# Designing a Nanobody Against a Bacterial Ribonuclease P Protein

The target was the protein component of ribonuclease P from a Rhodobiaceae bacterium, part of the enzyme that trims precursor transfer RNAs. The chemical problem was a mixed surface. Greasy isoleucines lay close to positively charged lysines, so a binder had to offer nonpolar side chains in some places and negative charge or hydrogen bonds in others. Everything below, structures and outcomes alike, came from computation; no binding was measured in the laboratory.

Target sequence: MSSLIKQKNSLDKQQRIERVVKRSDFIRASKTKPIISRGIILQIFKRGNEENPRYGITVTKKIGNAIIRNRIKRRLRHAIKQLLPKYGKSGYDYILIATNEIHNLTWKDILEEIVNALEGTSE

Starting nanobody sequence: QVQLQESGGGLVQTGGSLRLSCKASGRTEDLFQMAWSRQAPGKQREFVASILLSNDFTYYSGSVKGRFTVSRDNAKETVYLQMNDLKPEDSAVYYCAAIEKYYFAYDASDFTYWGRGTQVTVSS

The two are predicted to dock like this:
Amino acid sequence: MSSLIKQKNSLDKQQRIERVVKRSDFIRASKTKPIISRGIILQIFKRGNEENPRYGITVTKKIGNAIIRNRIKRRLRHAIKQLLPKYGKSGYDYILIATNEIHNLTWKDILEEIVNALEGTSE
Amino acid sequence: QVQLQESGGGLVQTGGSLRLSCKASGRTEDLFQMAWSRQAPGKQREFVASILLSNDFTYYSGSVKGRFTVSRDNAKETVYLQMNDLKPEDSAVYYCAAIEKYYFAYDASDFTYWGRGTQVTVSS
């Protein structure tokens, strides 16, 4: 009985990818050692709980105007939400920071660079 | 509110070494990252190297990686740039920089506090 119920609860609690919203949570992640990849920087903070993985995205004004920044945020949001179900760990925050090189990346490149950064954290 | 003071610049032969220092003073407790940038005549200021003050993580531009080392003395609020295997193209005014922002800074435009600079000249 308990194993079947635990399996159903795991499926019902399937990993939801939530968004980091609080500034203090971005600051907390920023104090970790960053993983630097082409066009992106990844910051990871272990919350130490079993709650869902969360993501945050930072695109500063130097990257471009509001139209450009919003497009980059959308692309990064879609990419990280696509990848965290496989690569994300419960109780972790994943902050992506766009760098200027991101203008030179295709969609495929963005996915590959994020995967490379995420796999580098497995130690 | 933060003052940065560089020292250690000078004239050195190709292949030589030089150590720069940057002392931070004033309201330094909220500094997040300190860095070195450089500017040669007629060129844009370029990022050289940085250190995160929370964990001493260092980051280098490709042109200096393997030759330059950033370190710090936390007690004295001083950041160092050890420059080895110097080349004529390393000649520039070197600037210390710092930020209080929590985003990882990766180029010169990210920094808000700047020192006055110290000249480094590498002769052939």

Residues are numbered sequentially along each chain as shown. In the starting model, the nanobody's CDR2 lay along the target's Lys31, Lys33, Pro34 and Ile36. Its Phe32, in CDR1, rested on the target's Ser30. Its long CDR3 did two jobs: Tyr102 and Phe104 covered nonpolar surface, while Tyr106, Asp107 and Asp110 gathered around the target's Lys62. This starting design was the first reference.

## Trial 1: Asp110Phe

The mutation replaced an acid near the end of CDR3 with an aromatic ring. It was predicted to diminish binding. In the reference, the binder's Asp110 packed against the target's Lys62 and formed a salt bridge with it. Phe110 still packed there, but the salt bridge was gone, and the binder's Tyr106 also lost its contacts with Lys62. A new hydrogen bond from the backbone of the binder's Ser109 to Lys62 did not make up the difference. The likely reason is charge: a neutral ring cannot pair with a lysine as an acid can. The starting design remained the reference.

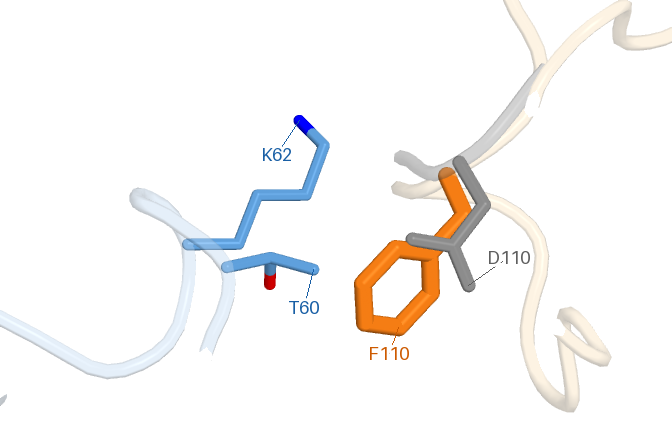
Close-up of Asp110Phe, with the old side chain in gray, the new one in orange and the target's Thr60 and Lys62 in blue. Each close-up shows one of several predicted models, with close polar atoms joined by dashes; the text goes by what most predictions agree on, which may be fewer bonds.

## Trial 2: Glu29Ser

This mutation exchanged a charged CDR1 residue for a small polar one. Predicted binding stayed about the same. The binder's Glu29 had no steady contact with the target, and neither did Ser29, so there was probably little at this position to gain or lose. The reference did not change.

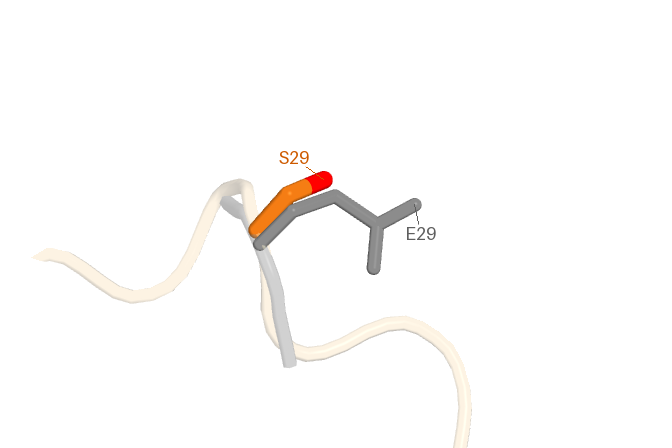
Close-up of Glu29Ser, where no target residue is close enough to be drawn.

## Trial 3: Tyr102Pro + Tyr106Phe + Asp107Gly

Three CDR3 mutations were made together. The modelled interface deteriorated badly. In the reference, the binder's Tyr102 packed on the target's Arg23, Phe26 and Ile27. Tyr106 hydrogen-bonded to Lys62 and to the backbone of Asn100, and Asp107 held a salt bridge with Lys62. The variant's binding pose was too uncertain for its new contacts to be read. Gly107 has no side chain with which to replace the lost acid, which may have contributed, but the trial could not separate the three changes. The starting design was kept.

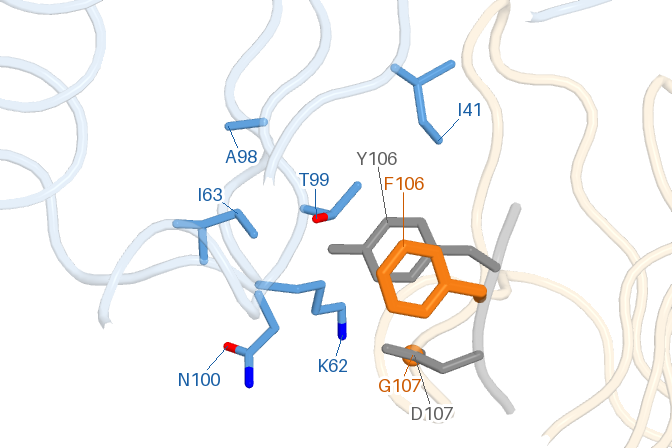
Close-up of Tyr106Phe and Asp107Gly, with the target's Ile41, Lys62, Ile63, Ala98, Thr99 and Asn100.

## Trial 4: Phe32Tyr + Ser54Tyr + Tyr102Leu

One mutation fell in each CDR, and together they were expected to hurt binding. The binder's Tyr32 kept the packing on the target's Ser30 and added a hydrogen bond to that residue's backbone. Tyr54 still packed on Lys31 but lost the hydrogen bond that Ser54 had made to its backbone. Leu102 kept only Ile27 of the three residues Tyr102 had covered, though its own backbone gained a hydrogen bond to Ser30. The smaller, non-aromatic Leu102 may have left too much surface uncovered, but no single mutation can be blamed. The reference stood.

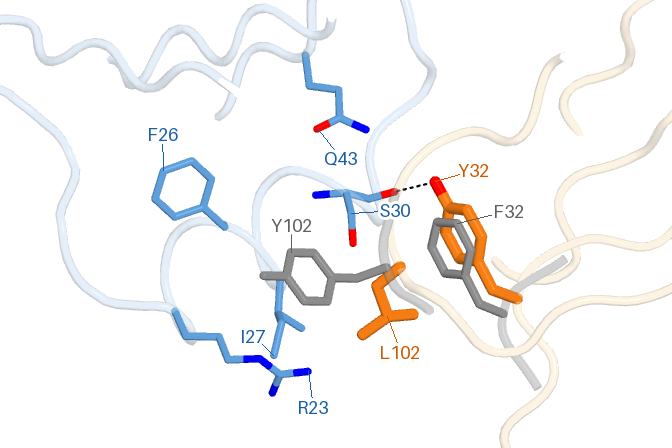
Close-up of Phe32Tyr and Tyr102Leu, with the target's Arg23, Phe26, Ile27, Ser30 and Gln43.

## Trial 5: Tyr102Pro + Tyr103Ile + Ser109Glu

These three mutations were all in CDR3. The combination was predicted to boost binding, and it became the new reference. The contacts do not account for this. The binder's Pro102 touched only the target's Ile27, where Tyr102 had also reached Arg23 and Phe26. Ile103 kept Thr60 but lost Thr58. Position 109 made only a glancing contact with Lys62 both before and after. A negative charge near that lysine could have helped, but the trial did not isolate Glu109 from its two partners.

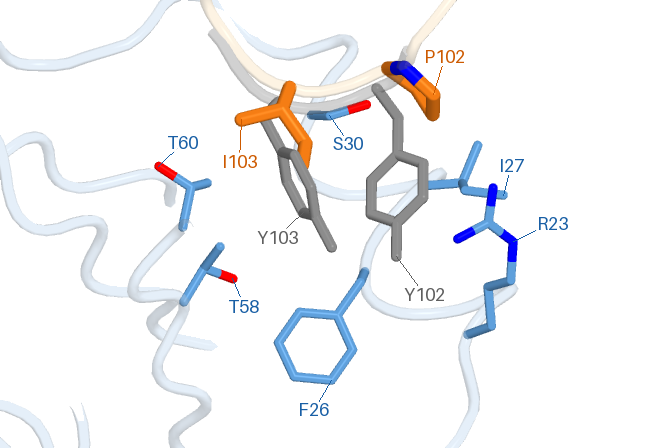
Close-up of Tyr102Pro and Tyr103Ile, with the target's Arg23, Phe26, Ile27, Ser30, Thr58 and Thr60.

## Trial 6: Ser54Ala

In CDR2, this mutation removed a single hydroxyl group. Predicted binding was essentially unchanged. The binder's Ser54 had packed on the target's Lys31 and hydrogen-bonded to its backbone; Ala54 kept the packing and lost the bond. In this background, then, that hydrogen bond appeared to add little. The design from Trial 5 remained the reference.

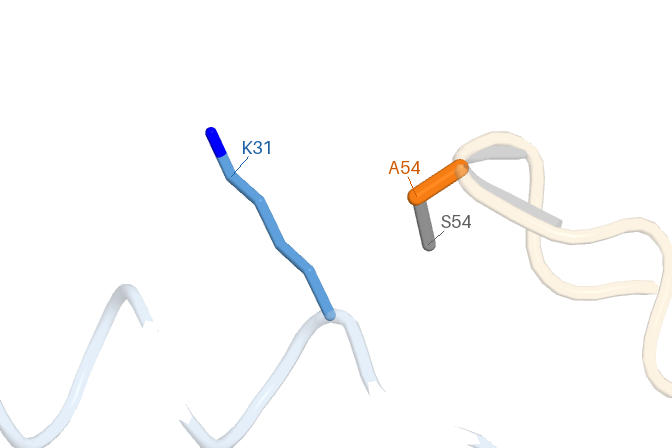
Close-up of Ser54Ala, with the target's Lys31.

## Trial 7: Asn55His + Tyr59Leu + Phe104Trp

Two CDR2 mutations were combined with one in CDR3. The result was a large predicted loss of binding. Before the change, the binder's Asn55 hydrogen-bonded to the backbone of the target's Lys31 and Thr32 and packed on Lys33. Tyr59 packed on Ile36, and Phe104 covered Pro34, Ile36 and Ile41. The model could not settle on a pose for the variant, so what replaced those contacts is unknown, as is which mutation did the damage. The reference was retained.

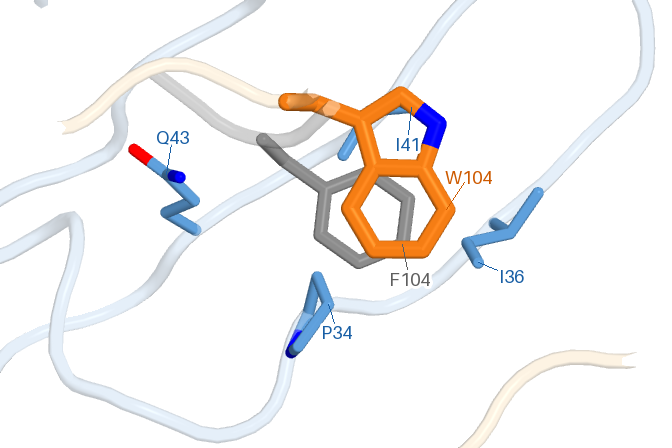
Close-up of Phe104Trp, with the variant laid onto the earlier design's pose beside the target's Pro34, Ile36, Ile41 and Gln43.

## Trial 8: Phe32Thr

Here a CDR1 aromatic ring gave way to a small polar side chain, and the modelled interface deteriorated. The binder's Phe32 had packed on the target's Ser30, whereas Thr32 made no steady contact. The binder's Asn55 also lost its hydrogen bond to the backbone of the target's own Thr32. The simplest inference is size: threonine offers much less surface than phenylalanine. The reference from Trial 5 was kept.

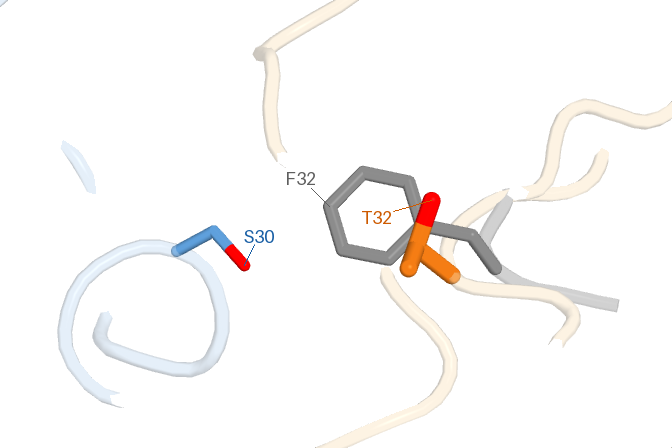
Close-up of Phe32Thr, with the target's Ser30.

## Trial 9: Asp107Gln

This CDR3 mutation kept nearly the same shape but removed the negative charge. It was predicted to diminish binding greatly. The binder's Asp107 had formed a salt bridge with the target's Lys62 and a hydrogen bond to Asn100. Gln107 kept the hydrogen bond and lost the salt bridge, which suggests that charge, more than hydrogen bonding, mattered here. The reference was unchanged.

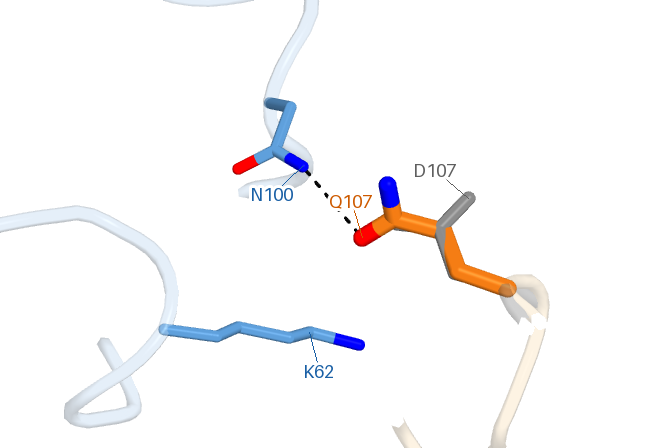
Close-up of Asp107Gln, with the target's Lys62 and Asn100.

## Trial 10: Tyr106Trp

The mutation put a larger aromatic side chain in CDR3, and it was expected to hurt binding severely. The binder's Tyr106 had packed on the target's Lys62 and Thr99, with hydrogen bonds to Lys62 and to the backbone of Asn100. No trustworthy pose emerged for Trp106, so its contacts cannot be described. Its bulk may have been too great for the space, though the model does not show this directly. The reference stayed in place.

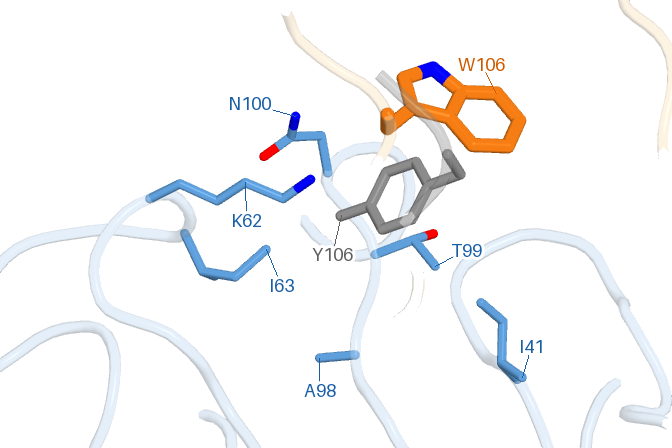
Close-up of Tyr106Trp, with the variant laid onto the earlier design's pose beside the target's Ile41, Lys62, Ile63, Ala98, Thr99 and Asn100.

## Trial 11: Asp110Ser

Position 110 was changed again, this time to a small polar residue. Predicted binding fell sharply. The binder's Ser110 made a hydrogen bond to the target's Lys62 but lost both the packing and the salt bridge of Asp110. Elsewhere, the binder's Tyr106 lost its hydrogen bond to Lys62, and Asn55 lost the one to the backbone of Thr32. As with Phe110, the missing negative charge is the likely cause. The reference was not replaced.

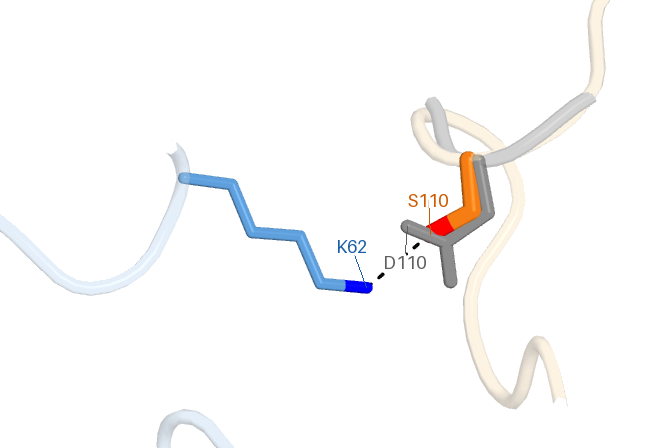
Close-up of Asp110Ser, with the target's Lys62.

## Trial 12: Tyr106Ile

This mutation exchanged the CDR3 tyrosine for a smaller, wholly nonpolar side chain. The modelled interface improved, and the variant became the new reference. The binder's Ile106 gave up the hydrogen bonds to the target's Lys62 and to the backbone of Asn100, but packed on Ile41 and Thr99. Around it, the binder's Phe32 gained packing on Ile27, Ile103 moved from Thr60 to Ile97, and Asp107 packed on Lys62. A plausible reason is that a compact nonpolar side chain suited the neighboring Ile41 better than a polar hydroxyl did.

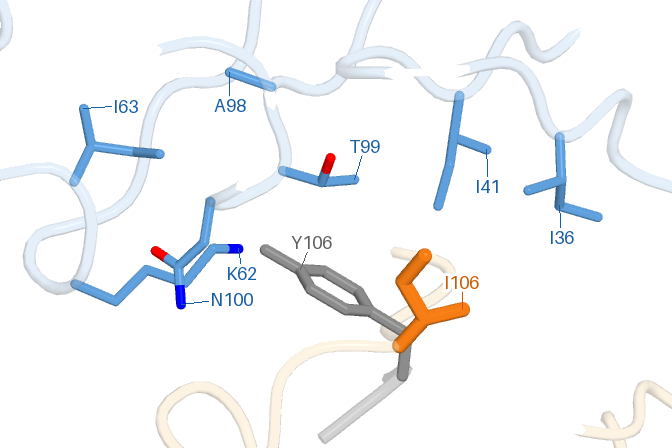
Close-up of Tyr106Ile, with the target's Ile36, Ile41, Lys62, Ile63, Ala98, Thr99 and Asn100.

## Trial 13: Phe32Tyr

The mutation added a hydroxyl to the CDR1 ring, now tested alone. Predicted binding held about level. The binder's Tyr32 packed on the target's Ser30 and hydrogen-bonded to its backbone, whereas Phe32 had packed on Ile27. Ile103 regained Thr60, but Pro102 lost Ile27, and Asp107 lost its packing on Lys62 and Thr99. These gains and losses may simply have offset one another. The design from Trial 12 remained the reference.

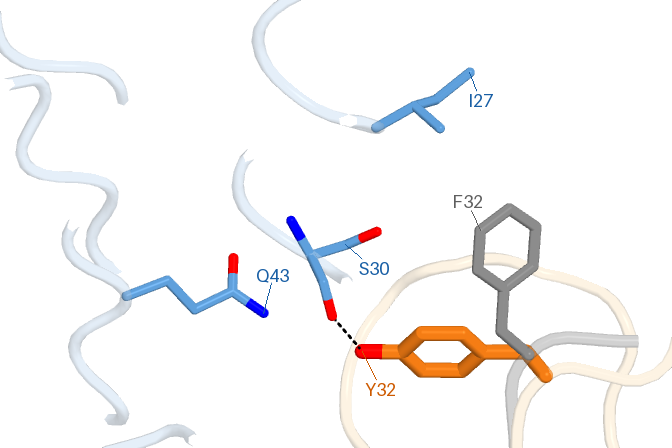
Close-up of Phe32Tyr, with the target's Ile27, Ser30 and Gln43.

## Trial 14: Ser54Thr + Phe57Trp + Tyr59Arg

Three CDR2 mutations were made at once, and the modelled interface deteriorated greatly. In the reference, the binder's Ser54 packed on the target's Lys31 and hydrogen-bonded to its backbone, Phe57 packed on Lys33, Pro34 and Ile36, and Tyr59 packed on Ile36. The variant had no reliable pose. Arg59 placed a positive charge where the contact had been with a nonpolar isoleucine, which may have been unfavorable, but its share cannot be separated from the others. The reference was carried forward unchanged.

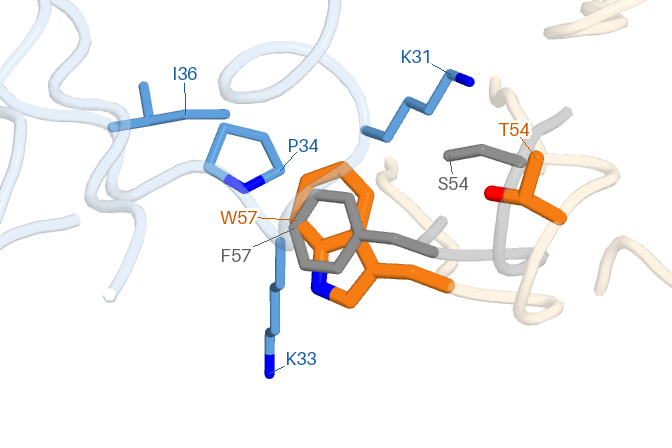
Close-up of Ser54Thr and Phe57Trp, with the target's Lys31, Lys33, Pro34 and Ile36.

## Trial 15: Ser54Tyr

This time a large aromatic side chain alone replaced the small CDR2 serine. It was predicted to diminish binding greatly. The binder's Ser54 had packed on the target's Lys31 and hydrogen-bonded to its backbone; the model gave no dependable placement for Tyr54. Size is the likely difficulty, since Ala54, which also lacks the hydroxyl, had been tolerated in the earlier background. The reference held.

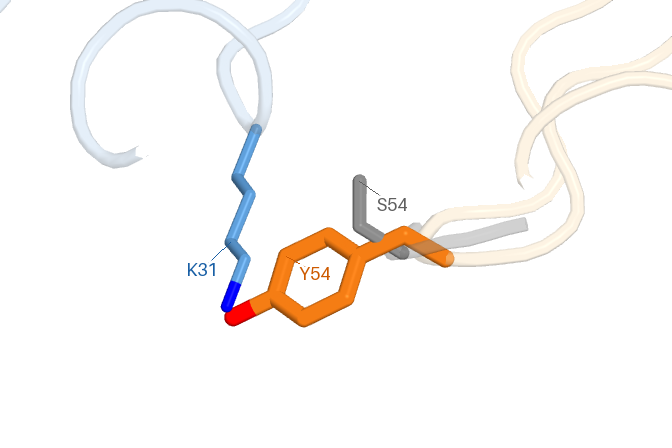
Close-up of Ser54Tyr, with the target's Lys31.

## Trial 16: Asp107Leu

The mutation put a nonpolar side chain in place of the CDR3 acid. Binding was expected to suffer heavily. The binder's Asp107 had formed a salt bridge with the target's Lys62, hydrogen-bonded to the backbone of Asn100, and packed on Lys62, Thr99 and Asn100. Leu107 could not be placed with confidence. It cannot pair with a positive charge, and the result agrees with that of Gln107. The reference did not move.

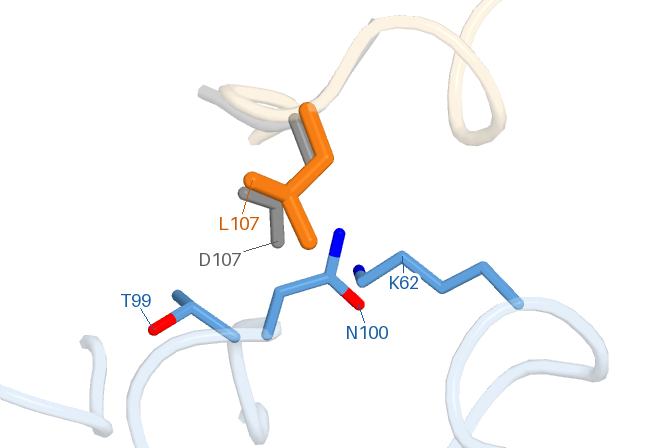
Close-up of Asp107Leu, with the variant laid onto the earlier design's pose beside the target's Lys62, Thr99 and Asn100.

## Trial 17: Ala108Val

A slightly larger nonpolar side chain was introduced in CDR3. The mutation was predicted to boost binding, and the variant became the new reference. Neither Ala108 nor Val108 of the binder made steady contact with the target, so the contacts offer no explanation. An indirect effect on the loop is possible, but the model does not establish one.

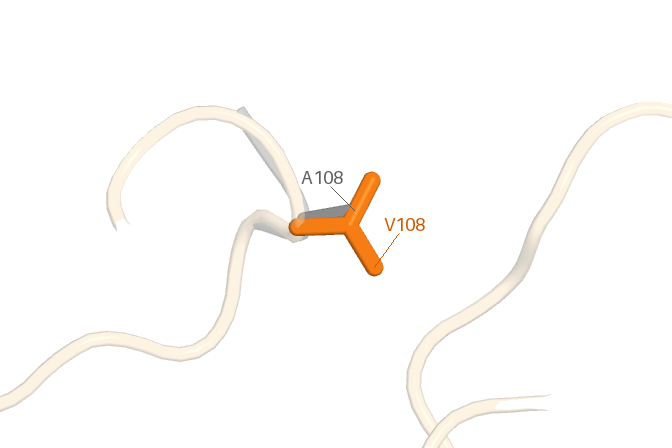
Close-up of Ala108Val, where no target residue is close enough to be drawn.

## Trial 18: Ser54Val

The CDR2 serine was replaced by a branched nonpolar residue, and predicted binding dropped sharply. The binder's Val54 still packed on the target's Lys31 but lost the hydrogen bond to its backbone. Phe32 shifted from Ile27 to Ser30, the backbone of Pro102 gained a hydrogen bond to Ser30, and Asp110 lost one to Thr60. Val54's extra bulk may have disturbed the fit, since Ala54 had lost the same hydrogen bond at no clear cost. The design from Trial 17 therefore stayed the reference.

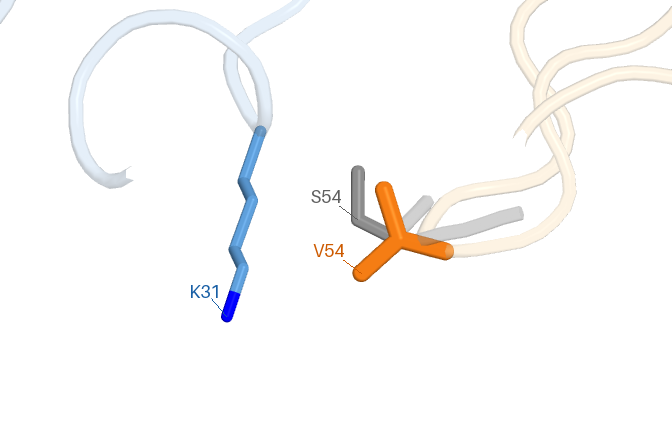
Close-up of Ser54Val, with the target's Lys31.

## The resulting design

The best design overall was the one from Trial 17. It carried Tyr102Pro, Tyr103Ile, Tyr106Ile, Ala108Val and Ser109Glu, and its predicted binding was far better than that of the starting design.

Final nanobody sequence: QVQLQESGGGLVQTGGSLRLSCKASGRTEDLFQMAWSRQAPGKQREFVASILLSNDFTYYSGSVKGRFTVSRDNAKETVYLQMNDLKPEDSAVYYCAAIEKPIFAIDVEDFTYWGRGTQVTVSS

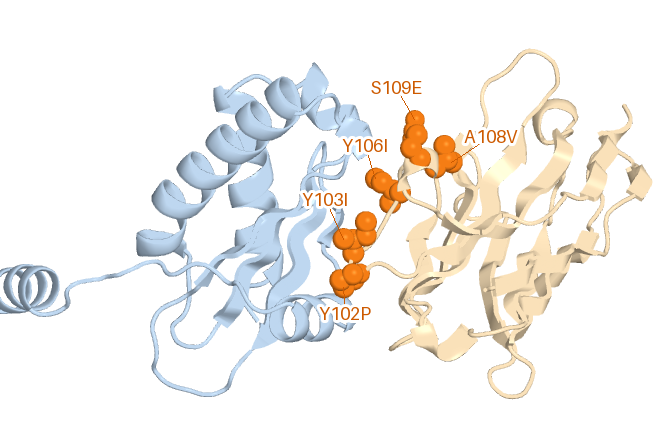
The whole final complex, with the target in pale blue, the binder in pale orange and the side chains that differ from the start as orange spheres.

## What this target wants from a binder

The predictions favored negative charge facing the target's Lys62. Asp107 and Asp110 were the clearest anchors: every single replacement tested at either position was predicted to hurt, even when a hydrogen bond survived. Glu109 may add to this, but it was tested only alongside Pro102 and Ile103, so the three are best kept as a set.

Beside that charged patch, position 106 favored a compact nonpolar side chain. Ile106 packed on the target's Ile41 and Thr99 and was preferred to tyrosine, while tryptophan was strongly disfavored. Position 32 favored an aromatic ring, with phenylalanine and tyrosine about equal and threonine worse.

Position 54, against the target's Lys31, favored a small side chain. Serine and alanine scored alike in one background, whereas valine and tyrosine were much worse in later ones. Asn55, Phe57, Tyr59 and Phe104 held the neighboring polar backbone and nonpolar surface. They were changed only in groups that failed, so keeping them is prudent rather than proven. Val108 was favored for reasons the contacts do not reveal. Above all, the predictions advised against removing the acids at 107 and 110 or adding bulk at position 54.